# Redesigning a nanobody against a phage baseplate protein

Target, a phage baseplate protein: MIGVDRNSGATVDDWLQFVQRATRALTTPLGTRQKRPLYGSRIPELLGQNLGDDLLLLAQSHAAQAFYNPANGIGDFAPQVIVASRQDAGLLLRFAGTWKNRQQTFEVVT

Starting nanobody, numbered sequentially along the chain: QVQLVESGGGLVQAEGSLRLSCLVSGDVNNANPMGWYRQAPGKQREFVARIDVDGDTKYADSVRGRFTISKDNSKKTLYLQMGSLQPEDTAVYYCRLYSWSGYWGQGTQVTVSS

This is the structural model for those sequences.
């Protein structure tokens, strides 16, 4: 929706900022930030190893763990569906769920 | 609805350069990763480059070092700067927006002559 409503400007900027926060948390290896050692996810471990047929299921599990990790600061989104697929020599992760009482989808490429 | 319109293709000599653009219009908010693909006659569509919402990029090995993907969120435009072009780069180039629905542009022809 383009235009002004009571949440339009803040919601659009806030949503982009959320997707950027989620992208960074999911693509940052755990333990690489000195001041925030629990920040990140295990998804980057999969990209370096290529675990074959189990890769997609493991990627979905690691993505879910990253949302339940309070250090990542992305708990304002509640994932209901996480789908991983191999694309572009990496992973495409697709998320559907609830953000601030609204149904939303977003994607992360690795 | 989202629309993707590519431009900037054409005929160019080997070792030449082109810059492709992809204008994104419709219900967009800059919160999707985007990429470029290409398809030569008789071949499958292949990945060229992509950029995520943080600005991180990935390239196919065949174009790494020669092509640069970038995005201008204020203009809602994705770019592909192509340098050191070779005849094997001849293809229709497609813009993609990564979404659940999956959006593709109509393509722009790039032809590189020897």
């Amino acid at each position: 929706m383009i235009g002004v409503d009571r949440n339009s400007g803040a919601t659009v900027d806030d949503w982009l900022q959320f997707v950027q926060r989620a992208t960074r948390a999911l693509t940052t290896p755990l333990g690489t930030r000195q001041k925030r050692p629990l920040y990140g996810s295990r998804i980057p471990e999969l990209l370096g190893q290529n675990l074959g047929d189990d890769l997609l299921l493991l990627a979905q599990s690691h993505a879910a763990q990253a949302f339940y990790n309070p250090a990542n600061g992305i708990g304002d989104f509640a994932p209901q569906v996480i789908v991983a697929s191999r694309q572009d020599a990496g992973l495409l992760l697709r998320f559907a769920g609830t953000w601030k009482n609204r149904q939303q989808t977003f994607e992360v490429v690795t | 609805q989202v629309q993707l319109v590519e431009s900037g293709g054409g005929l160019v000599q080997a070792e030449g350069s082109l810059r492709l653009s992809c204008l994104v219009s419709g219900d967009v908010n800059n919160a999707n990763p985007m990429g470029w693909y290409r398809q030569a006659p008789g071949k499958q569509r292949e990945f060229v480059a992509r950029i995520d919402v943080d600005g991180d990029t990935k390239y196919a090995d065949s174009v790494r070092g020669r092509f640069t993907i970038s995005k201008d969120n204020s203009k809602k435009t994705l770019y592909l700067q192509m340098g050191s072009l070779q005849p094997e780069d001849t293809a229709v180039y497609y813009c993609r927006l990564y979404s659940w629905s999956g959006y593709w542009g109509q393509g722009t022809q790039v032809t590189v002559s020897s």

All structures and binding changes described here were computed predictions, not measurements.

## Step 1: Asn32His

The first change replaced Asn32, a residue in the binder's CDR1 loop that hydrogen-bonded to target Glu107, with histidine. Modeling suggested that the binder gained affinity, and this variant became the current lead.

His32 kept the hydrogen bond, while binder Asp52 gained contact with target Thr23, and binder Trp100 with target Glu107. The ring may have preserved the polar pairing while letting its neighbors settle closer.

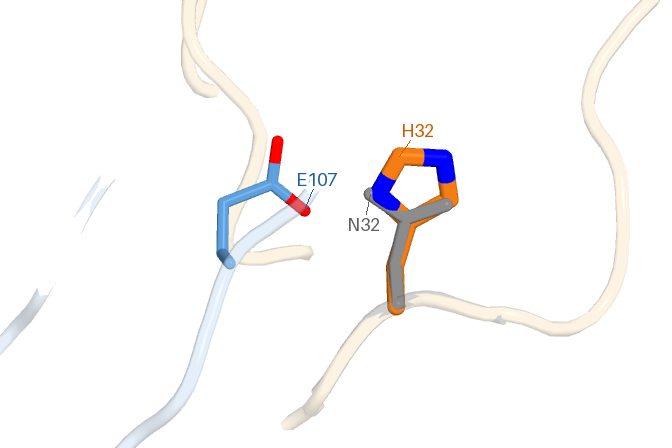
Asn32His beside target Glu107, with the old side chain in gray, the new one in orange and the target in blue. In every panel, a dashed line is a polar contact in that particular model; the text goes by what most predictions agree on, which may be fewer bonds.

## Step 2: Ser99Pro

Binder Ser99, in CDR3, only grazed target Glu107. Changing it to proline probably left the binder holding the target far less tightly, by the model's estimate.

Pro99 rested against Glu107, but binder Trp100 lost its packing and backbone hydrogen bond with target Phe95. Proline restricts the backbone and may have displaced its larger neighbor.

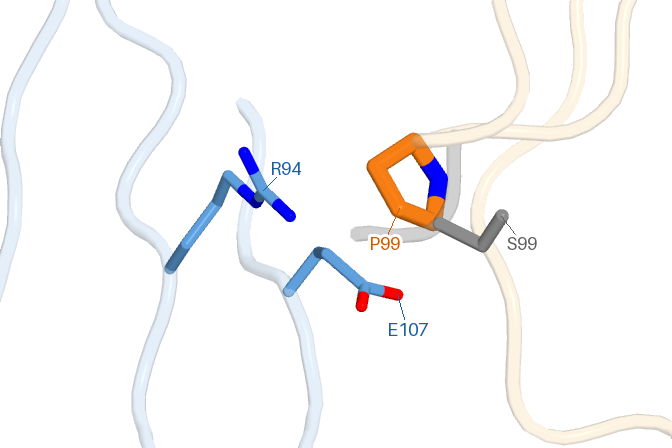
Ser99Pro with target Arg94 and Glu107.

## Step 3: Asn29Thr

Binder Asn29, in CDR1, brushed target Trp15 and was changed to threonine. Predicted binding strength seemed much lower than for the current lead.

Thr29 made no stable contact. Binder Asn30 reached target Leu16, but binder Ala31 left target Leu16 and Val19, and binder Val53 lost its backbone hydrogen bond to target Gln20. The asparagine may have mattered mainly for loop shape.

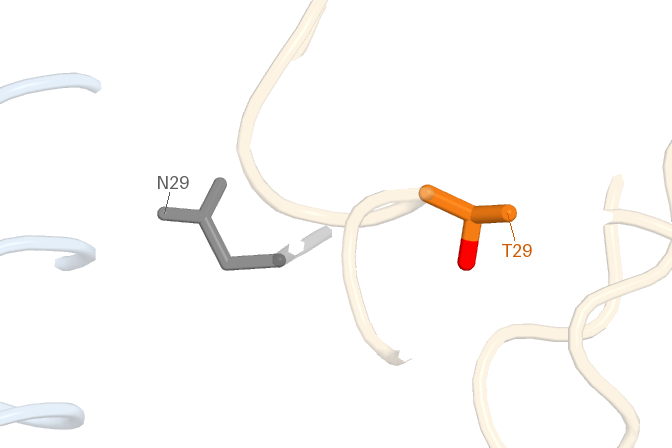
Asn29Thr, with the old binder laid onto the new pose and no target residue near enough to draw.

## Step 4: Arg96Leu

Binder Arg96, in CDR3, hydrogen-bonded to target Gln87. Computationally, the binder carrying leucine here bound far less favorably than the current lead.

No reliable bound arrangement emerged. Leucine is shorter, uncharged and unable to hydrogen-bond through its side chain, so it probably suited this polar site poorly.

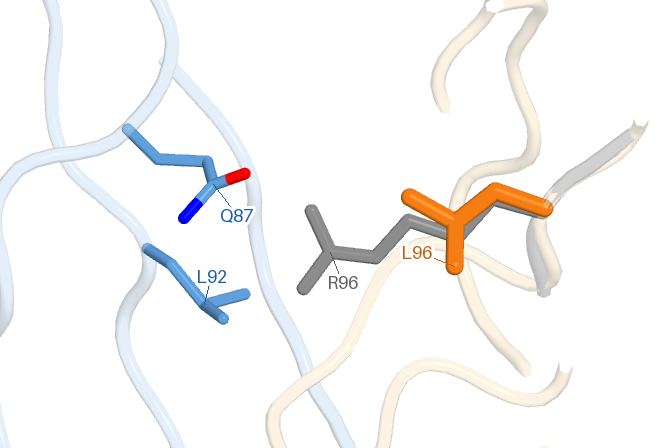
Arg96Leu laid onto the earlier design's pose, with target Gln87 and Leu92.

## Step 5: Arg96Asn

The same arginine, partner to target Gln87, was changed to asparagine. Modeling suggested a large loss of affinity.

Again the complex could not be placed with confidence. Polarity alone seemed insufficient, perhaps because asparagine lacks arginine's reach and charge.

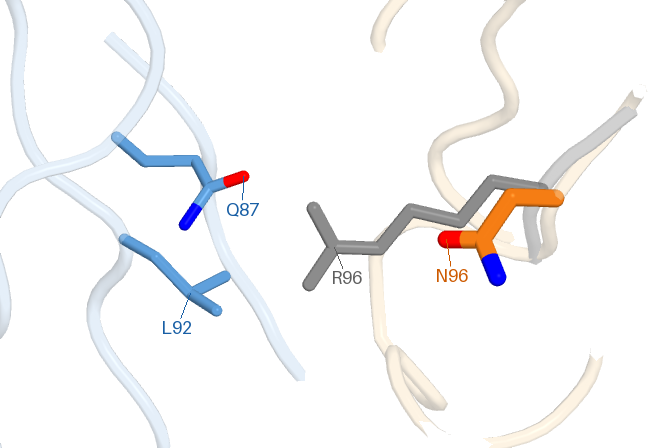
Arg96Asn superimposed on the earlier design's pose, with target Gln87 and Leu92.

## Step 6: Arg96Lys

Lysine next replaced binder Arg96 opposite target Gln87. The change was predicted to leave binding about as tight as before, and the current lead stayed in place.

Lys96 only skimmed Gln87, and binder Lys58 lost a hydrogen bond to the backbone of target Asp88. A long, positive side chain therefore seemed to matter more at position 96 than its particular hydrogen bond.

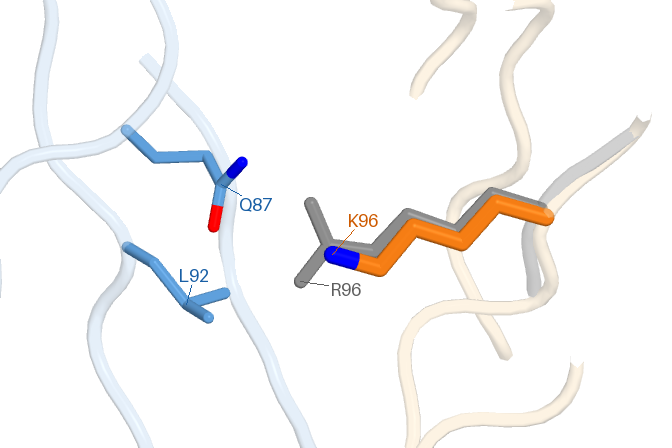
Arg96Lys near target Gln87 and Leu92.

## Step 7: Trp100Met

Binder Trp100, in CDR3, lay against target Arg94, Phe95, Ala96, Thr105 and Glu107. It hydrogen-bonded to the backbone of Phe95 and, through its own backbone, to Glu107. Predicted binding strength for the methionine variant was lower than for the current lead.

Met100 kept only the Arg94 and Thr105 packing and the Glu107 bond, and binder Tyr98 lost contact with target Leu92. A flexible thioether probably could not replace the indole's broad face and hydrogen-bond donor on these strands.

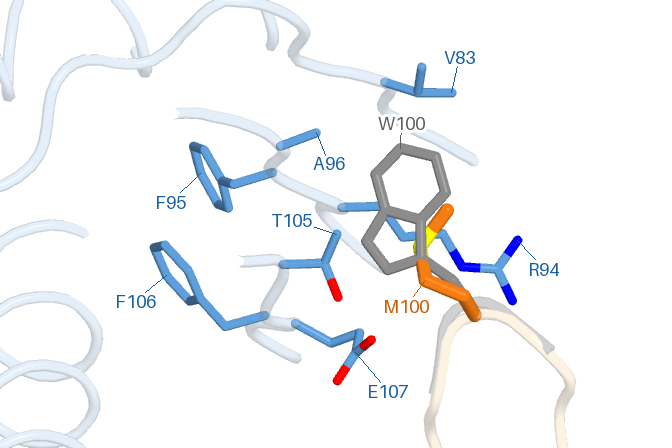
Trp100Met among target Val83, Arg94, Phe95, Ala96, Thr105, Phe106 and Glu107.

## Step 8: Lys58Glu

Binder Lys58, in CDR2, hydrogen-bonded to the backbone of target Asp88. Computationally, the binder with glutamate here bound much more poorly than the current lead.

The model found no convincing pose. Glutamate cannot donate a hydrogen bond to a backbone carbonyl, and its negative charge was probably repelled by Asp88.

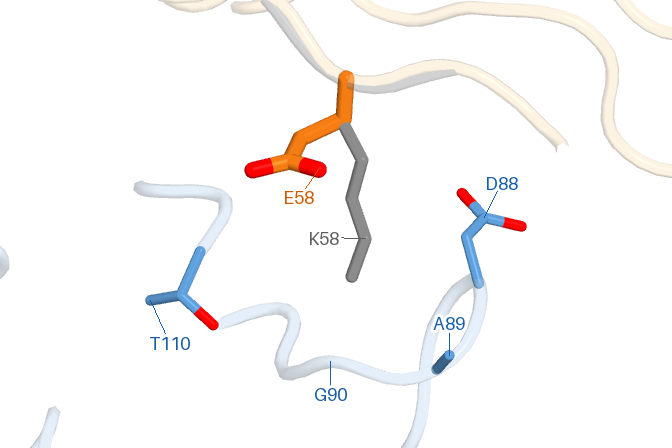
Lys58Glu laid onto the earlier design's pose, with target Asp88, Ala89, Gly90 and Thr110.

## Step 9: Arg50Ser

Binder Arg50, in CDR2, pressed against target Val109 and hydrogen-bonded to the backbone of target Thr110. Modeling suggested that, upon its change to serine, the binder lost much of its affinity.

The bound arrangement became uncertain. Serine was probably too short for either contact. Thr110 also ends the target sequence shown, and its terminal carboxylate may favor a positive partner.

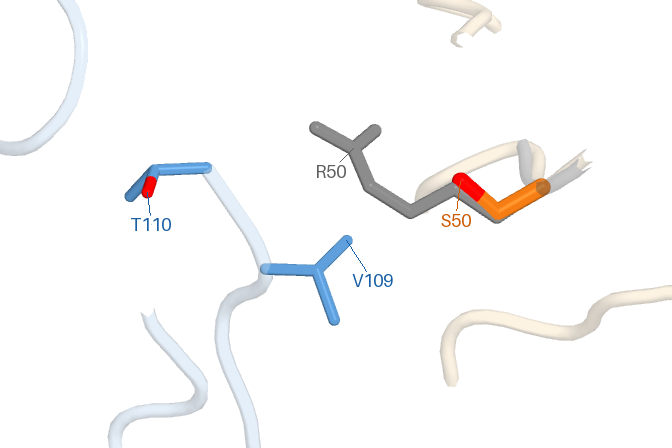
Arg50Ser placed on the earlier design's pose, with target Val109 and Thr110.

## Step 10: Pro33Ala

Binder Pro33, in CDR1, sat against target Glu107 and Val109. Changing it to alanine probably left the modeled binder far less tightly bound.

No dependable pose was obtained. Proline's ring may have supplied both a nonpolar surface against the target strand and stiffness to the loop.

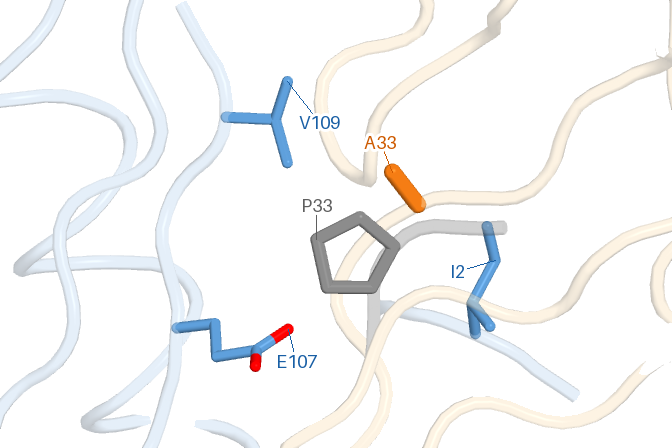
Pro33Ala with target Ile2, Glu107 and Val109.

## Step 11: Lys58Asn

Binder Lys58, which reached the backbone of target Asp88, was changed to asparagine. Binding strength for this variant was predicted to be lower than for the current lead.

Asn58 held no persistent contact with the target. The penalty was milder than with glutamate, consistent with losing a long, positive donor without adding repulsion.

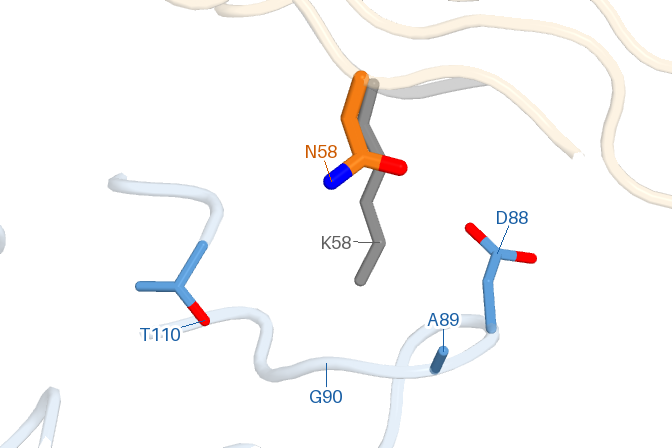
Lys58Asn near target Asp88, Ala89, Gly90 and Thr110.

## Step 12: Arg50Pro

Proline replaced binder Arg50, which contacted target Val109 and Thr110. Computationally, this binder compared very unfavorably with the current lead.

Its position on the target was unresolved. Proline lacks arginine's length and charge, and it may also have distorted the binder's strand.

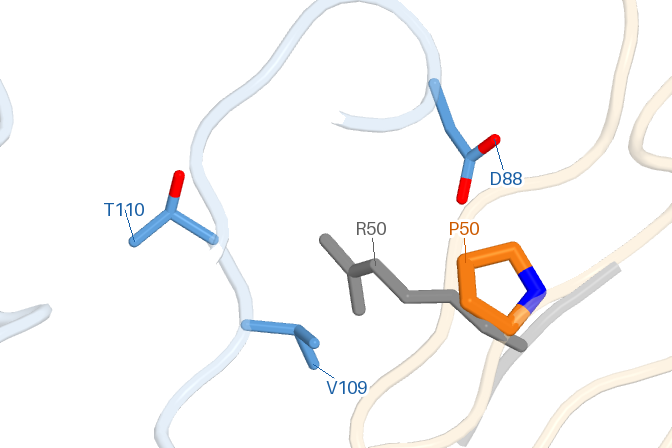
Arg50Pro laid onto the earlier design's pose, with target Asp88, Val109 and Thr110.

## Step 13: Arg50Gln

Binder Arg50, with its contacts to target Val109 and Thr110, was next changed to glutamine. Modeling suggested a steep fall in affinity.

Gln50 still touched Val109 but hydrogen-bonded to target Gln87, and the pose shifted. Binder Lys58 took up the Thr110 backbone bond, while binder Tyr37 and Val53 lost hydrogen bonds to target Asp88 and Gln20, respectively. A shorter, neutral donor apparently could not hold the original alignment.

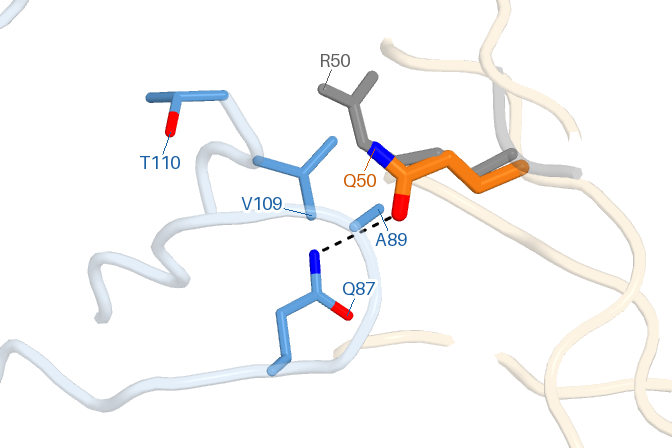
Arg50Gln with target Gln87, Ala89, Val109 and Thr110.

## Step 14: Trp100Ser

Binder Trp100, spread across target Arg94, Phe95, Ala96, Thr105 and Glu107, was changed to serine. According to the model, this probably left the binder less tightly bound.

Ser100 retained only its backbone hydrogen bond to Glu107, and binder Tyr98 again lost target Leu92. Since methionine had also fallen short, the advantage seemed to lie in the large aromatic ring.

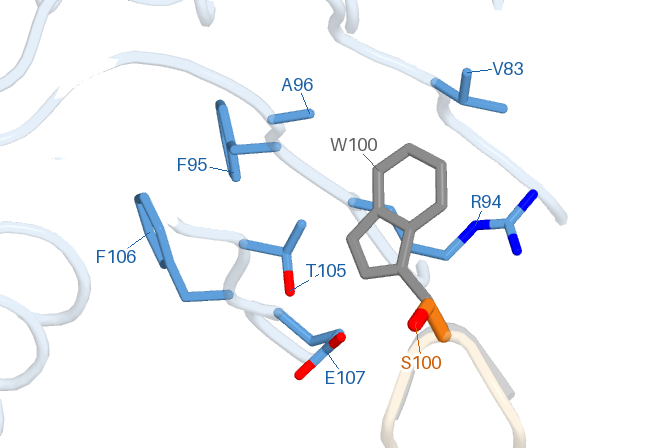
Trp100Ser among target Val83, Arg94, Phe95, Ala96, Thr105, Phe106 and Glu107.

## Step 15: Val53Met

Binder Val53, in CDR2, nestled against target Val19 and Gln20, with a backbone hydrogen bond to the latter. Predicted binding strength for the methionine variant seemed lower than for the current lead.

Met53 kept both packing contacts and added target Thr23, but the hydrogen bond disappeared. The longer side chain may have held the loop away from the target helix.

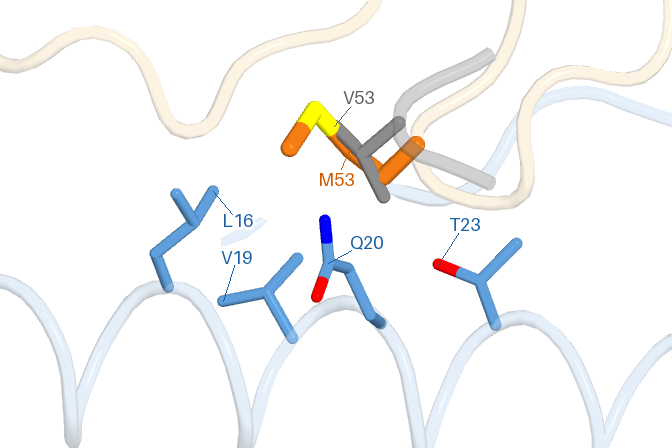
Val53Met beside target Leu16, Val19, Gln20 and Thr23.

## Step 16: Arg50Val

Valine replaced binder Arg50 opposite target Val109 and Thr110. Computationally, the variant bound far worse than the current lead.

No trustworthy pose resulted. Even beside a target valine, a small hydrophobic group seemed no substitute for arginine's reach and positive charge.

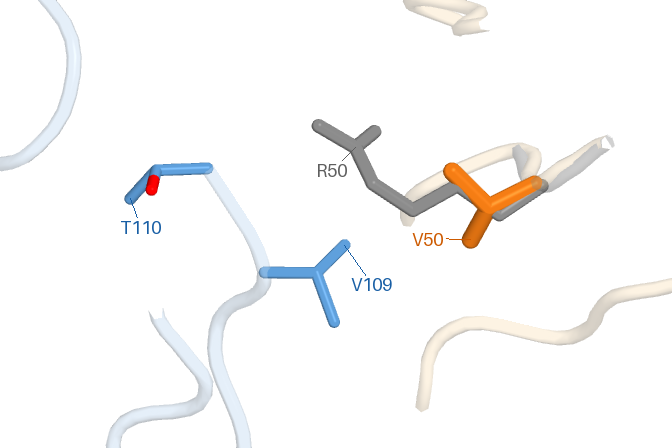
Arg50Val superimposed on the earlier design's pose, with target Val109 and Thr110.

## Step 17: Asp54Leu

Binder Asp54, in CDR2, formed a salt bridge with target Arg24 and was changed to leucine. Modeling suggested that the binder gained affinity, and this variant, which also carried His32, became the current lead.

Leu54 lay along target Gln20, Thr23 and Arg24, although binder Asp52 lost contact with Thr23. Exposed salt bridges often contribute little because water competes for both charges. Covering the nonpolar portions of three helix side chains was probably worth more.

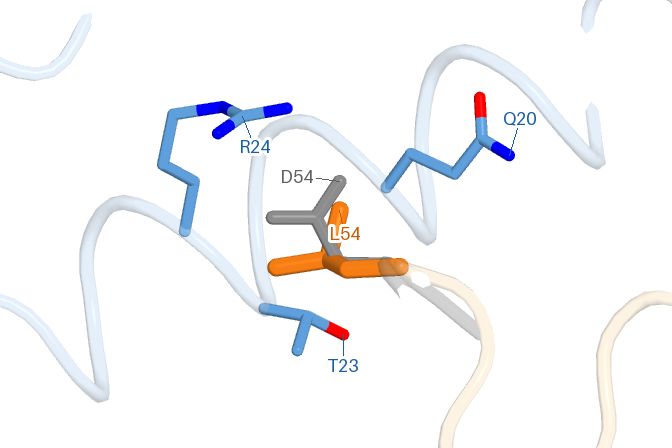
Asp54Leu with target Gln20, Thr23 and Arg24.

## Step 18: Tyr98His

Binder Tyr98, in CDR3, hydrogen-bonded to target Asp88 and touched target Leu92 and Val109. Histidine here was predicted to leave binding about as tight, and the change was not carried forward.

His98 packed against target Gln87 and Val109. Binder Tyr37 gained a hydrogen bond to Gln87 as binder Arg96 lost its own, and binder Lys58 lost one to the backbone of target Ala89. The new contacts may have roughly offset the losses.

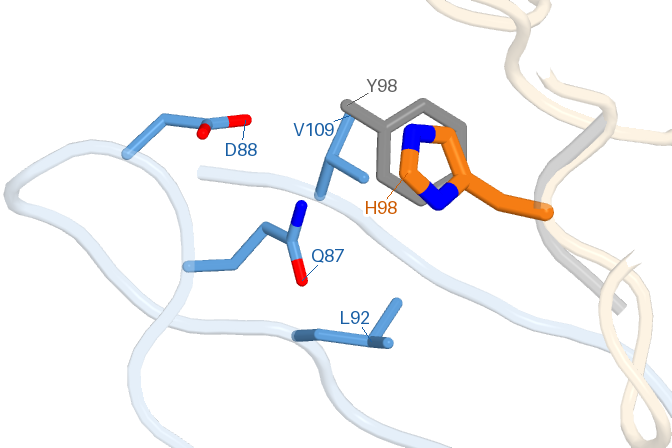
Tyr98His with target Gln87, Asp88, Leu92 and Val109.

## The final design

The best design combined Asn32His and Asp54Leu. It had a confidently modeled interface and was predicted to bind far better than the starting nanobody.

Final sequence: QVQLVESGGGLVQAEGSLRLSCLVSGDVNNAHPMGWYRQAPGKQREFVARIDVLGDTKYADSVRGRFTISKDNSKKTLYLQMGSLQPEDTAVYYCRLYSWSGYWGQGTQVTVSS

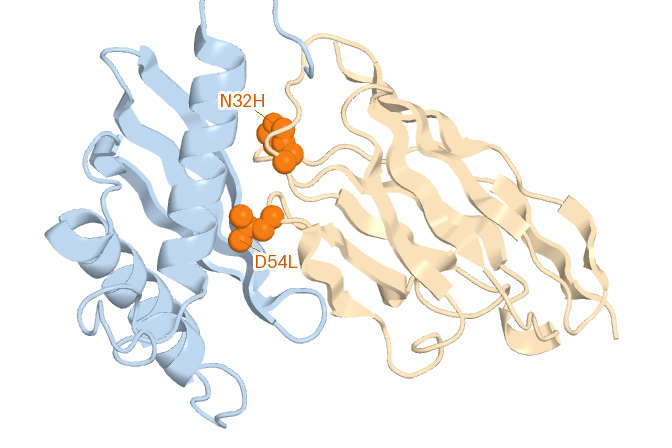
The final complex, with the target in pale blue, the binder in pale orange and the changed side chains as orange spheres.

## What the target wants from a binder

Along the target's strands and the adjoining loop, the predictions favored long, positive binder side chains: arginine at 50 for target Val109 and Thr110, lysine at 58 for the backbone of target Asp88 and Ala89, and arginine or lysine at 96 near target Gln87. They also favored tryptophan at binder position 100, across target Arg94 to Ala96 and Thr105, and histidine at 32 and proline at 33 beside target Glu107. Binder position 98 accepted tyrosine or histidine.

On the target helix bearing Val19, Gln20, Thr23 and Arg24, the predictions favored nonpolar binder residues of suitable size: compact valine at 53 and leucine at 54.

They disfavored shorter, uncharged residues at binder positions 50, 58 and 96, negative charge at 58, smaller side chains at 33 and 100, and methionine at 53. Threonine at 29 and proline at 99 were also best avoided, probably because these lightly contacting positions helped to place their neighbors.